# Mutational analysis of a minibinder against the bacterial UPF0102 protein AKJ08_1667

Target, AKJ08_1667: MSRAPARPSERRARGLAAEARAAAWLEEQGWEILDRNHVCRRGEVDIVASKGDTLVFVEVRSRTGTGFGHPLESISFRKRRRVIAAATDWAVRANLLNQRFIRFDVITVIDRGEGEDELHWIEGAFDAEGAC

Starting 94-residue minibinder: PAFKFSPATQKAIQKLMKIVDRLVESAEEEDEEEEEEEEEEEEEEEEEAEENAEENAEIKKELEKLLEAVETEGFSPGLKQWVRFLLAVIKDAQ

Structure prediction before any mutation:
């Protein structure tokens, strides 16, 4: 808990660190990182990875402090649309749109302080069983 | 690299990208070009998506037309899956 809110540059640094840890985790799980921080006019995707015939687009979230609990499973409607749009742009440019199964995941990295991290990986976070 | 998309597939992809652009525009209330996403708490929609319900209905209609065309022309499963994901995103907004 800080006496003043974190500055934007500090928040960006935490996000970059969380993204790097998520990418390393995915590599440990056997995924090949194809791209990171893909930004286009339509939005952005934090990590693009593949394993076998599956292409996964991952949104990375970071949290700090002792207020851990449940990983954030809900991602705002706008954020989901932007992630999917940027992923579509990436897949079209990479010519993979017709060649892979697609999945959208969320990885939350919780900084416990003192160099300790907790990582929660939600596979298929955009899978809306009730939506289809 | 030279992609092996037929002219019909290229057209479907172009339509998909236009629909994706509209999807982003309908959600594009963000003043925050560079949002800092410290997700310590669910950032509850601060402005509620004002419910672009009418625009979402138009986008859904266009996606349904694209899906029908993709199914009729025998396009690959990947393109179908992508259109279905976009439809799910629109339905999830209800």

The site on the target combined a basic patch (Arg42, Arg78, Arg80, Arg81, Arg82) with a largely nonpolar surface formed by helical Ile84, Thr88 and Val92, loop residue Leu97, and strand residues Phe101, Ile102 and Phe104. Target Asn98 and Gln99 supplied a polar edge. The binder approached mainly through helices 1 and 3.

All structures were modeled, and every binding outcome is a prediction from those models, not a measurement. Each step mutated the best binder so far, called the reference, and was compared with it.

## 1. Phe85→Tyr + Asp92→Ser

Phe85→Tyr + Asp92→Ser, both in helix 3, left the predicted stability of the complex about the same and were not kept. Tyr85 retained packing on target Phe104, added Ile102 and hydrogen-bonded to Asp127. Ser92 traded a salt bridge with target Arg80 for contact with Phe77. The pose shifted, and gains and losses may have canceled.

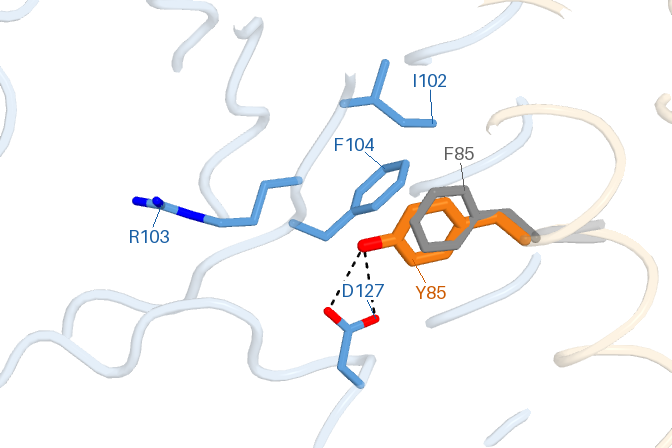
Phe85→Tyr near target Ile102, Arg103, Phe104 and Asp127, with the old side chain gray, the new one orange and target residues blue. Throughout, dashed lines are the polar contacts of just the one model drawn; a bond that most other predictions lack is treated as absent in the text.

## 2. Glu40→Asn + Leu86→Ala

No clear change in stability was predicted for Glu40→Asn + Leu86→Ala, so the reference stood. Glu40 in helix 1 had made a backbone hydrogen bond to target Arg63, and Leu86 in helix 3 had rested on target Ile84. The variant could not be placed reliably, leaving its contacts uncertain.

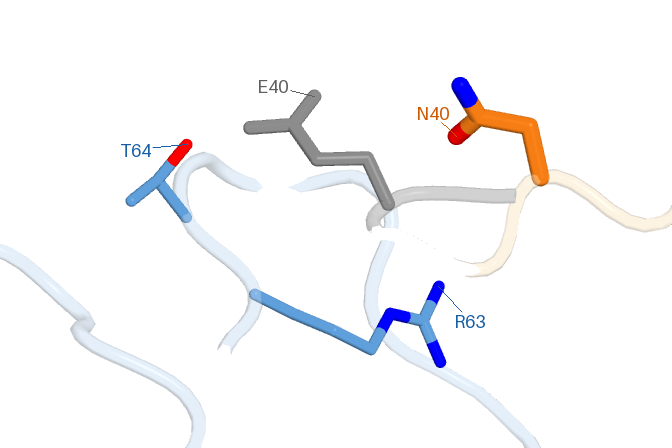
Glu40→Asn near target Arg63 and Thr64, with the variant overlaid on the earlier pose.

## 3. Val89→Gln

Val89→Gln was predicted to stabilize the complex and gave a new reference. Both side chains lay against target Ile84 from helix 3. Glutamine is longer and can form hydrogen bonds, but no new contact at this step explained the gain.

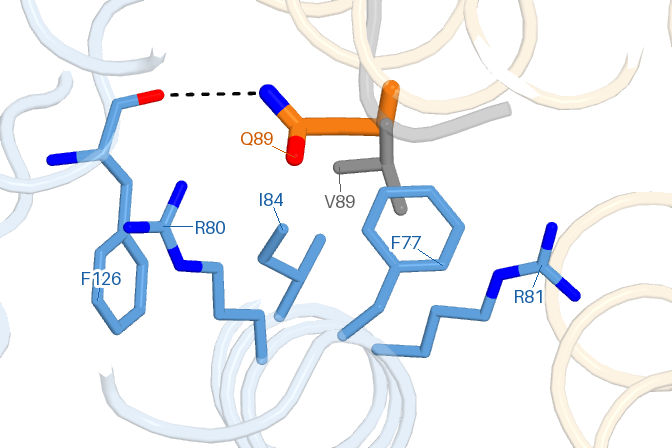
Val89→Gln among target Phe77, Arg80, Arg81, Ile84 and Phe126.

## 4. Asn56→Asp + Gly78→Pro + Ile90→Val

Together, Asn56→Asp + Gly78→Pro + Ile90→Val were predicted to stabilize the complex, and all were carried forward. In helix 2, Asp56 turned a marginal contact with target Arg81 into a salt bridge. Near the start of helix 3, Pro78 packed against target Asn98, Gln99, Arg100 and Phe101, a region glycine had only grazed. Val90 lost a faint contact with target Arg81, while binder Ala27 gained one with target Arg78. Charge pairing and the rigid proline ring are both plausible contributors, but neither was tested alone.

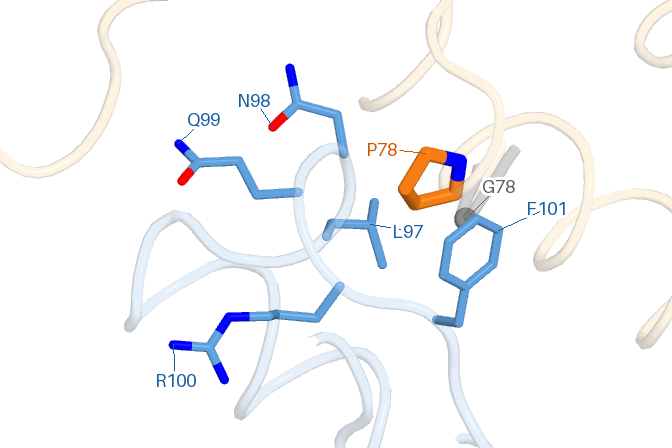
Gly78→Pro beside target residues Leu97 to Phe101.

## 5. Leu16→Ile + Ala93→Ser

Leu16→Ile + Ala93→Ser gave a further predicted stabilization and entered the reference. Ile16 in helix 1 settled against target Leu97, which leucine had scarcely reached, suggesting a better fit for its branching. Ser93 in helix 3 only brushed target Arg81. Binder Met17, Asp31 and Ser76 lost contacts elsewhere, so the explanation was incomplete.

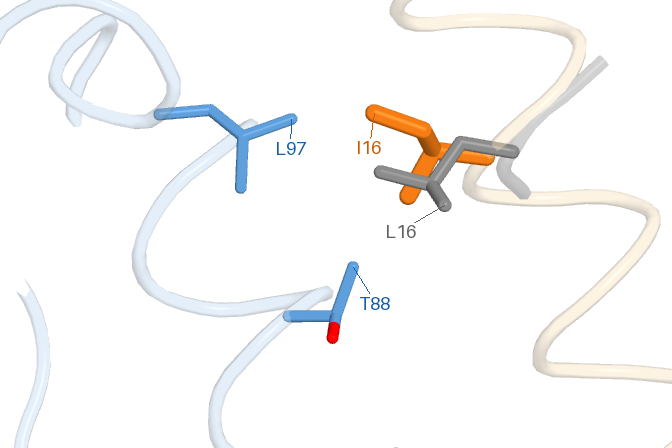
Leu16→Ile near target Thr88 and Leu97.

## 6. Trp82→Phe + Phe85→Ile

Predicted stability held level with Trp82→Phe + Phe85→Ile, and the pair was not adopted. In helix 3, Phe82 kept target Leu97 and Ile102 and added Phe104, but gave up Phe57, Ala87 and Thr88. Ile85 retained only target Phe104, losing Ile84, Ile102 and Phe126. The pose shifted, and new contacts from binder Gln89 to target Arg81 and binder Lys91 to target Phe77 may have offset the losses.

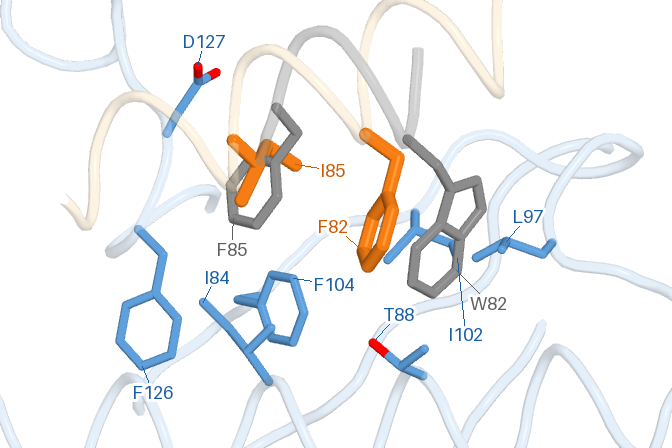
Trp82→Phe + Phe85→Ile with target residues including Ile84, Leu97, Ile102, Phe104 and Phe126.

## 7. Phe85→Ile

On its own, Phe85→Ile was predicted to destabilize the complex and was rejected. Isoleucine reached target Ile102 and Phe104 but not Ile84 or Phe126, suggesting that an aromatic ring spanned this surface better. Binder Gln89 lost a hydrogen bond to the target Phe126 backbone, although it and binder Ala88 gained other contacts. By comparison, Phe82 appeared to have compensated in step 6.

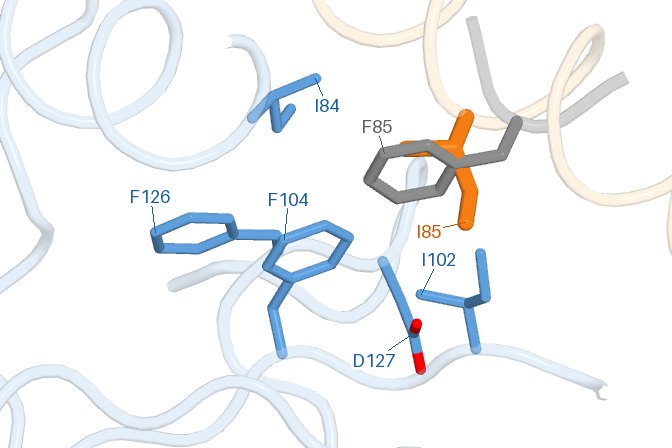
Phe85→Ile facing target Ile84, Ile102, Phe104, Phe126 and Asp127.

## 8. Lys4→Gln + Gln81→Tyr

Lys4→Gln + Gln81→Tyr was predicted to be neutral and was set aside. In the N-terminal loop, Gln4 lost a glancing contact with target Gln99. In helix 3, Tyr81 stayed on target Phe101 and replaced a hydrogen bond to the Ile102 backbone with packing on that residue, possibly an even exchange.

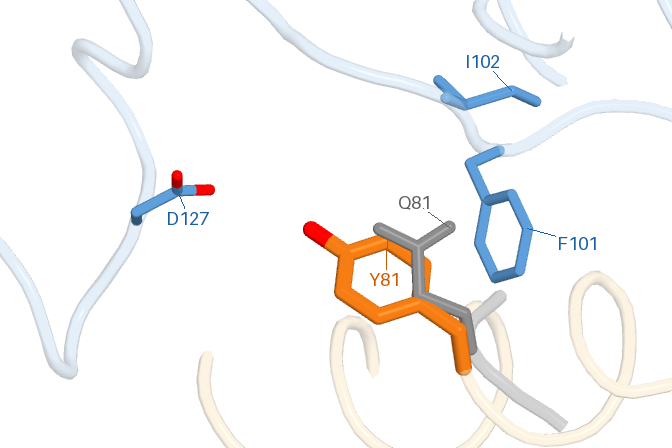
Gln81→Tyr near target Phe101, Ile102 and Asp127.

## 9. Ala2→Asn

Ala2→Asn made little difference to predicted stability, and the reference was retained. This loop position exchanged a faint contact with target Gln99 for one with target Asn95, consistent with a peripheral role.

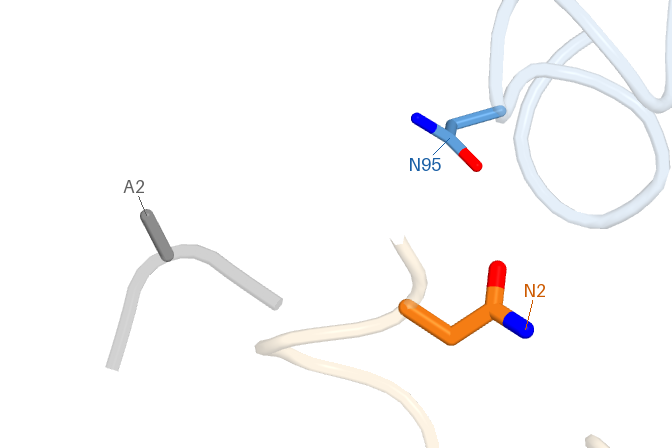
Ala2→Asn near target Asn95, with the old binder overlaid on the new pose.

## 10. Ile16→Glu + Asp56→Glu

The combination Ile16→Glu + Asp56→Glu was predicted to destabilize the complex and was discarded. Glu56 preserved the salt bridge to target Arg81, whereas Glu16 lost most of the packing on target Leu97. Placing a carboxylate beside a nonpolar side chain was the likelier cause, although the mutations were not separated.

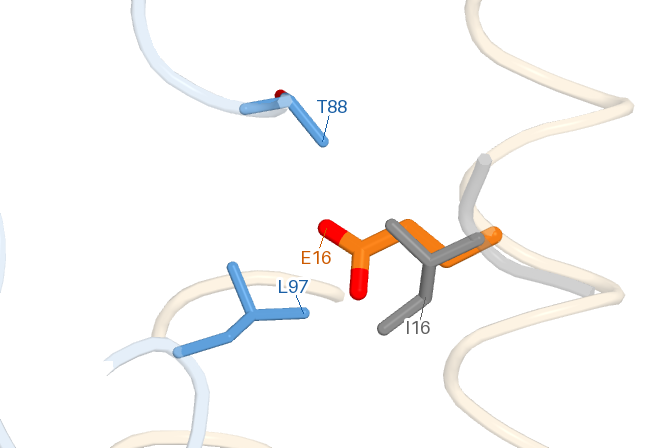
Ile16→Glu near target Thr88 and Leu97.

## 11. Ala27→Arg + Leu79→Met

With Ala27→Arg + Leu79→Met, predicted stability was essentially unchanged, and neither was kept. Position 27 in helix 1 remained against target Arg78 despite the added like charge. Met79 in helix 3 held target Asn98 and extended to Leu97, but binder Ile16 lost its contact there. Packing seemed to have been mostly redistributed.

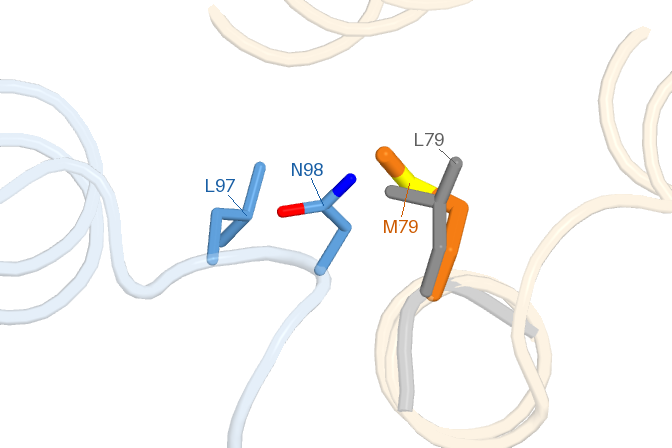
Leu79→Met beside target Leu97 and Asn98.

## 12. Glu29→Asp

Glu29→Asp was predicted neither to stabilize nor to destabilize the complex and was not retained. The shorter helix 1 side chain no longer reached target Arg78, and binder Asp21 lost packing on target Arg42. Neither contact appeared decisive.

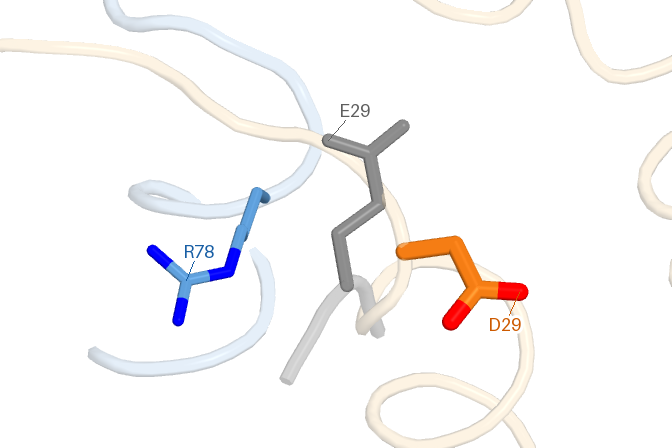
Glu29→Asp near target Arg78.

## 13. Glu30→Ala + Trp82→Phe

Glu30→Ala + Trp82→Phe was predicted to stabilize the complex and became the reference. Position 30 in helix 1 had no persistent target contact before or after. Phe82 kept only target Leu97 and Ile102, and binder Gln81 lost its hydrogen bond to the target backbone. However, binder Glu28 gained a salt bridge to target Arg42, and binder Asp31 met target Arg78. The smaller ring may have let the binder seat better, in keeping with step 6, but Ala30 could also have contributed.

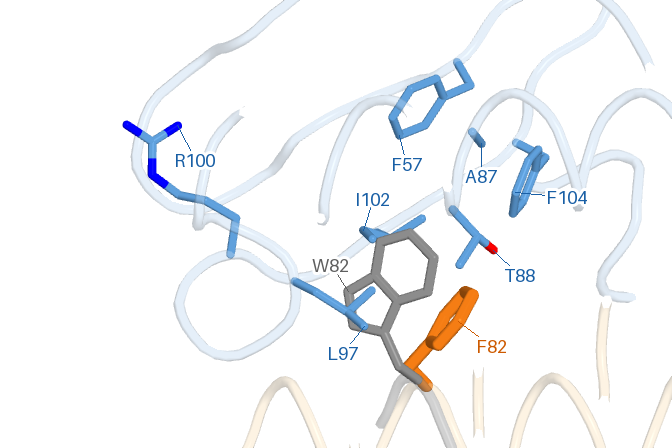
Trp82→Phe with target residues including Phe57, Ala87, Thr88, Leu97 and Ile102.

## 14. Asp21→Leu + Glu48→Leu

Asp21→Leu + Glu48→Leu had no clear predicted effect, leaving the reference in place. Leu21 in helix 1 still lay along target Arg42 but could not form its salt bridge, and Leu48 in helix 2 lost the bridge to target Arg78. New packing of binder Phe82 on target Thr88 may have compensated, or these bridges may have added little.

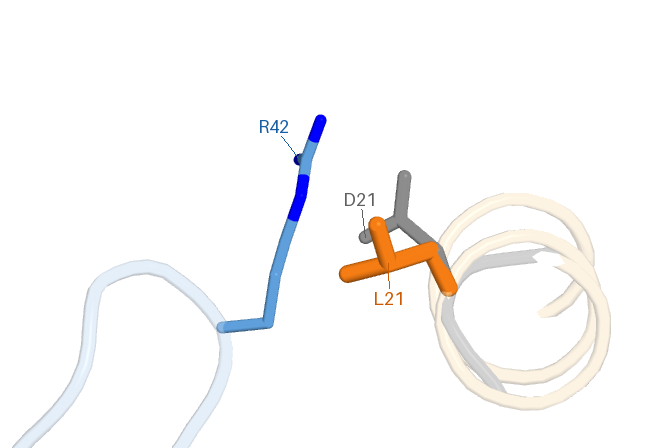
Asp21→Leu beside target Arg42.

## 15. Asp21→Asn + Gln81→Ile

For Asp21→Asn + Gln81→Ile, predicted stability again matched the reference, which was kept. Asn21 lost the salt bridge and most contact with target Arg42, while Ile81 maintained packing on target Phe101. As in step 14, the charge at binder position 21 seemed dispensable.

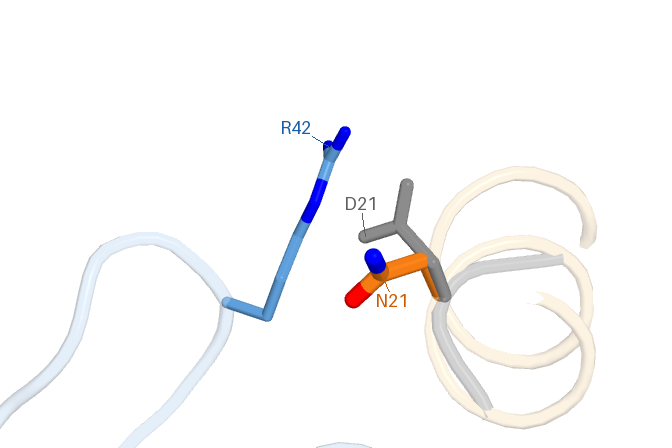
Asp21→Asn beside target Arg42.

## 16. Val24→Tyr + Glu46→Asp

Val24→Tyr + Glu46→Asp was predicted to destabilize the complex and was dropped. Tyr24 in helix 1 added target Arg41 and Ala85, hydrogen-bonding to the Arg41 backbone, but left Arg81. Binder Leu23 lost its backbone hydrogen bond to target Arg81, and binder Glu25 and Glu28 lost salt bridges to target Arg42. Position 46 in helix 2 made no lasting contact in either form, so the bulky ring probably disrupted more than it added.

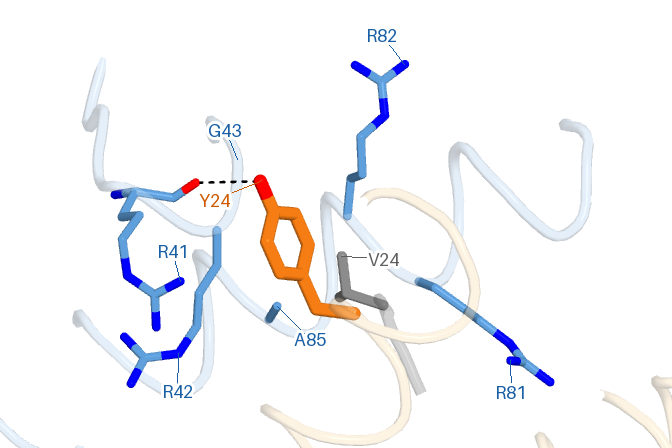
Val24→Tyr among target Arg41, Arg42, Gly43, Arg81, Arg82 and Ala85.

## 17. Glu41→Gly + Gln89→Val

Glu41→Gly + Gln89→Val was predicted to stabilize the complex and was adopted. Val89 kept target Ile84 but gave up the hydrogen bond to the Phe126 backbone, and loop position 41 had no steady partner in either design. Elsewhere, binder Phe3 and Lys4 gained backbone hydrogen bonds to target Gln99 and Asn98, respectively. Local contacts did not explain the gain. Because this reversed step 3, either Gly41 helped or the preference at position 89 depended on the surrounding sequence.

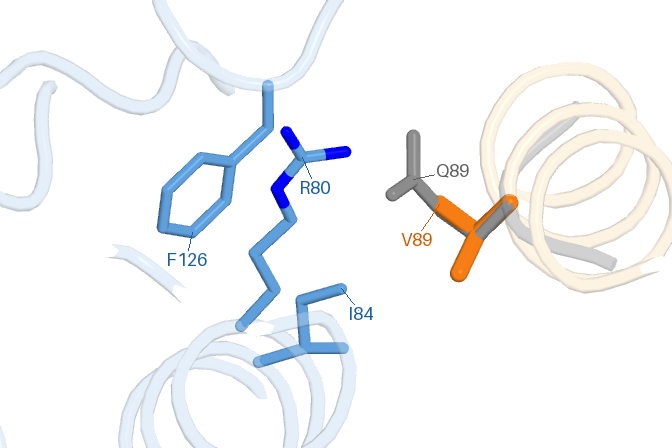
Gln89→Val near target Arg80, Ile84 and Phe126.

## 18. Leu79→Tyr + Gln81→Met

The helix 3 pair Leu79→Tyr + Gln81→Met was predicted to destabilize the complex and was not kept. Met81 stayed on target Phe101, while Tyr79 retained target Asn98 but lost Leu97. The backbone hydrogen bonds from binder Phe3 and Lys4 also disappeared. Tyrosine may have crowded the target loop, though its effect was not isolated.

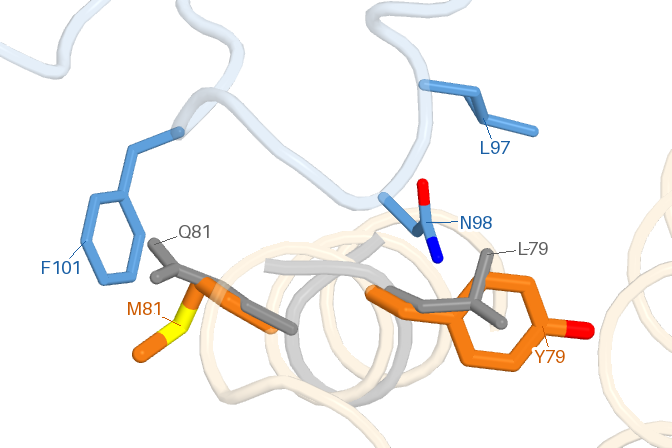
Leu79→Tyr + Gln81→Met beside target Leu97, Asn98 and Phe101.

## Final design and interface preferences

The best design was the reference from step 17: PAFKFSPATQKAIQKIMKIVDRLVESAEEADEEEEEEEEEGEEEEEEEAEENAEEDAEIKKELEKLLEAVETEGFSPPLKQFVRFLLAVVKDSQ

Its complex was modeled with confidence and predicted to be far more stable than the starting one. It carried Leu16→Ile + Glu30→Ala + Glu41→Gly + Asn56→Asp + Gly78→Pro + Trp82→Phe + Ile90→Val + Ala93→Ser.

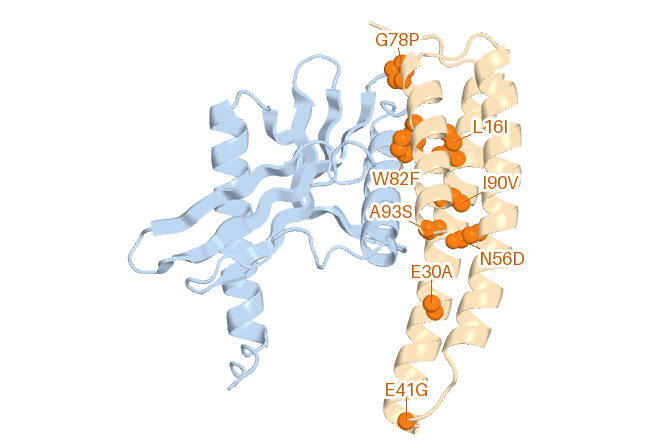
The final complex, with the target pale blue, the binder pale orange and side chains that differ from the start as orange spheres.

The predictions favored a nonpolar core of well-matched side chains. Binder Ile13, Ile16 and Leu79 covered target Leu97, binder Phe82 met target Leu97 and Ile102, and an aromatic ring at binder position 85 spanned target Ile84, Phe104 and Phe126. Binder Pro78 and the N-terminal backbone engaged the target loop around Asn98 and Gln99.

At the basic patch, the favored design placed a compact Val24 among the target arginines and supplied acidic partners: binder Asp56 for target Arg81, binder Glu25 and Glu28 for target Arg42, and binder Asp31 for target Arg78. Binder positions 2, 21 and 29 tolerated the changes tried. The predictions argued against isoleucine alone at binder position 85 and, less directly because those mutations came in pairs, against glutamate at 16 and bulky tyrosine at 24 or 79.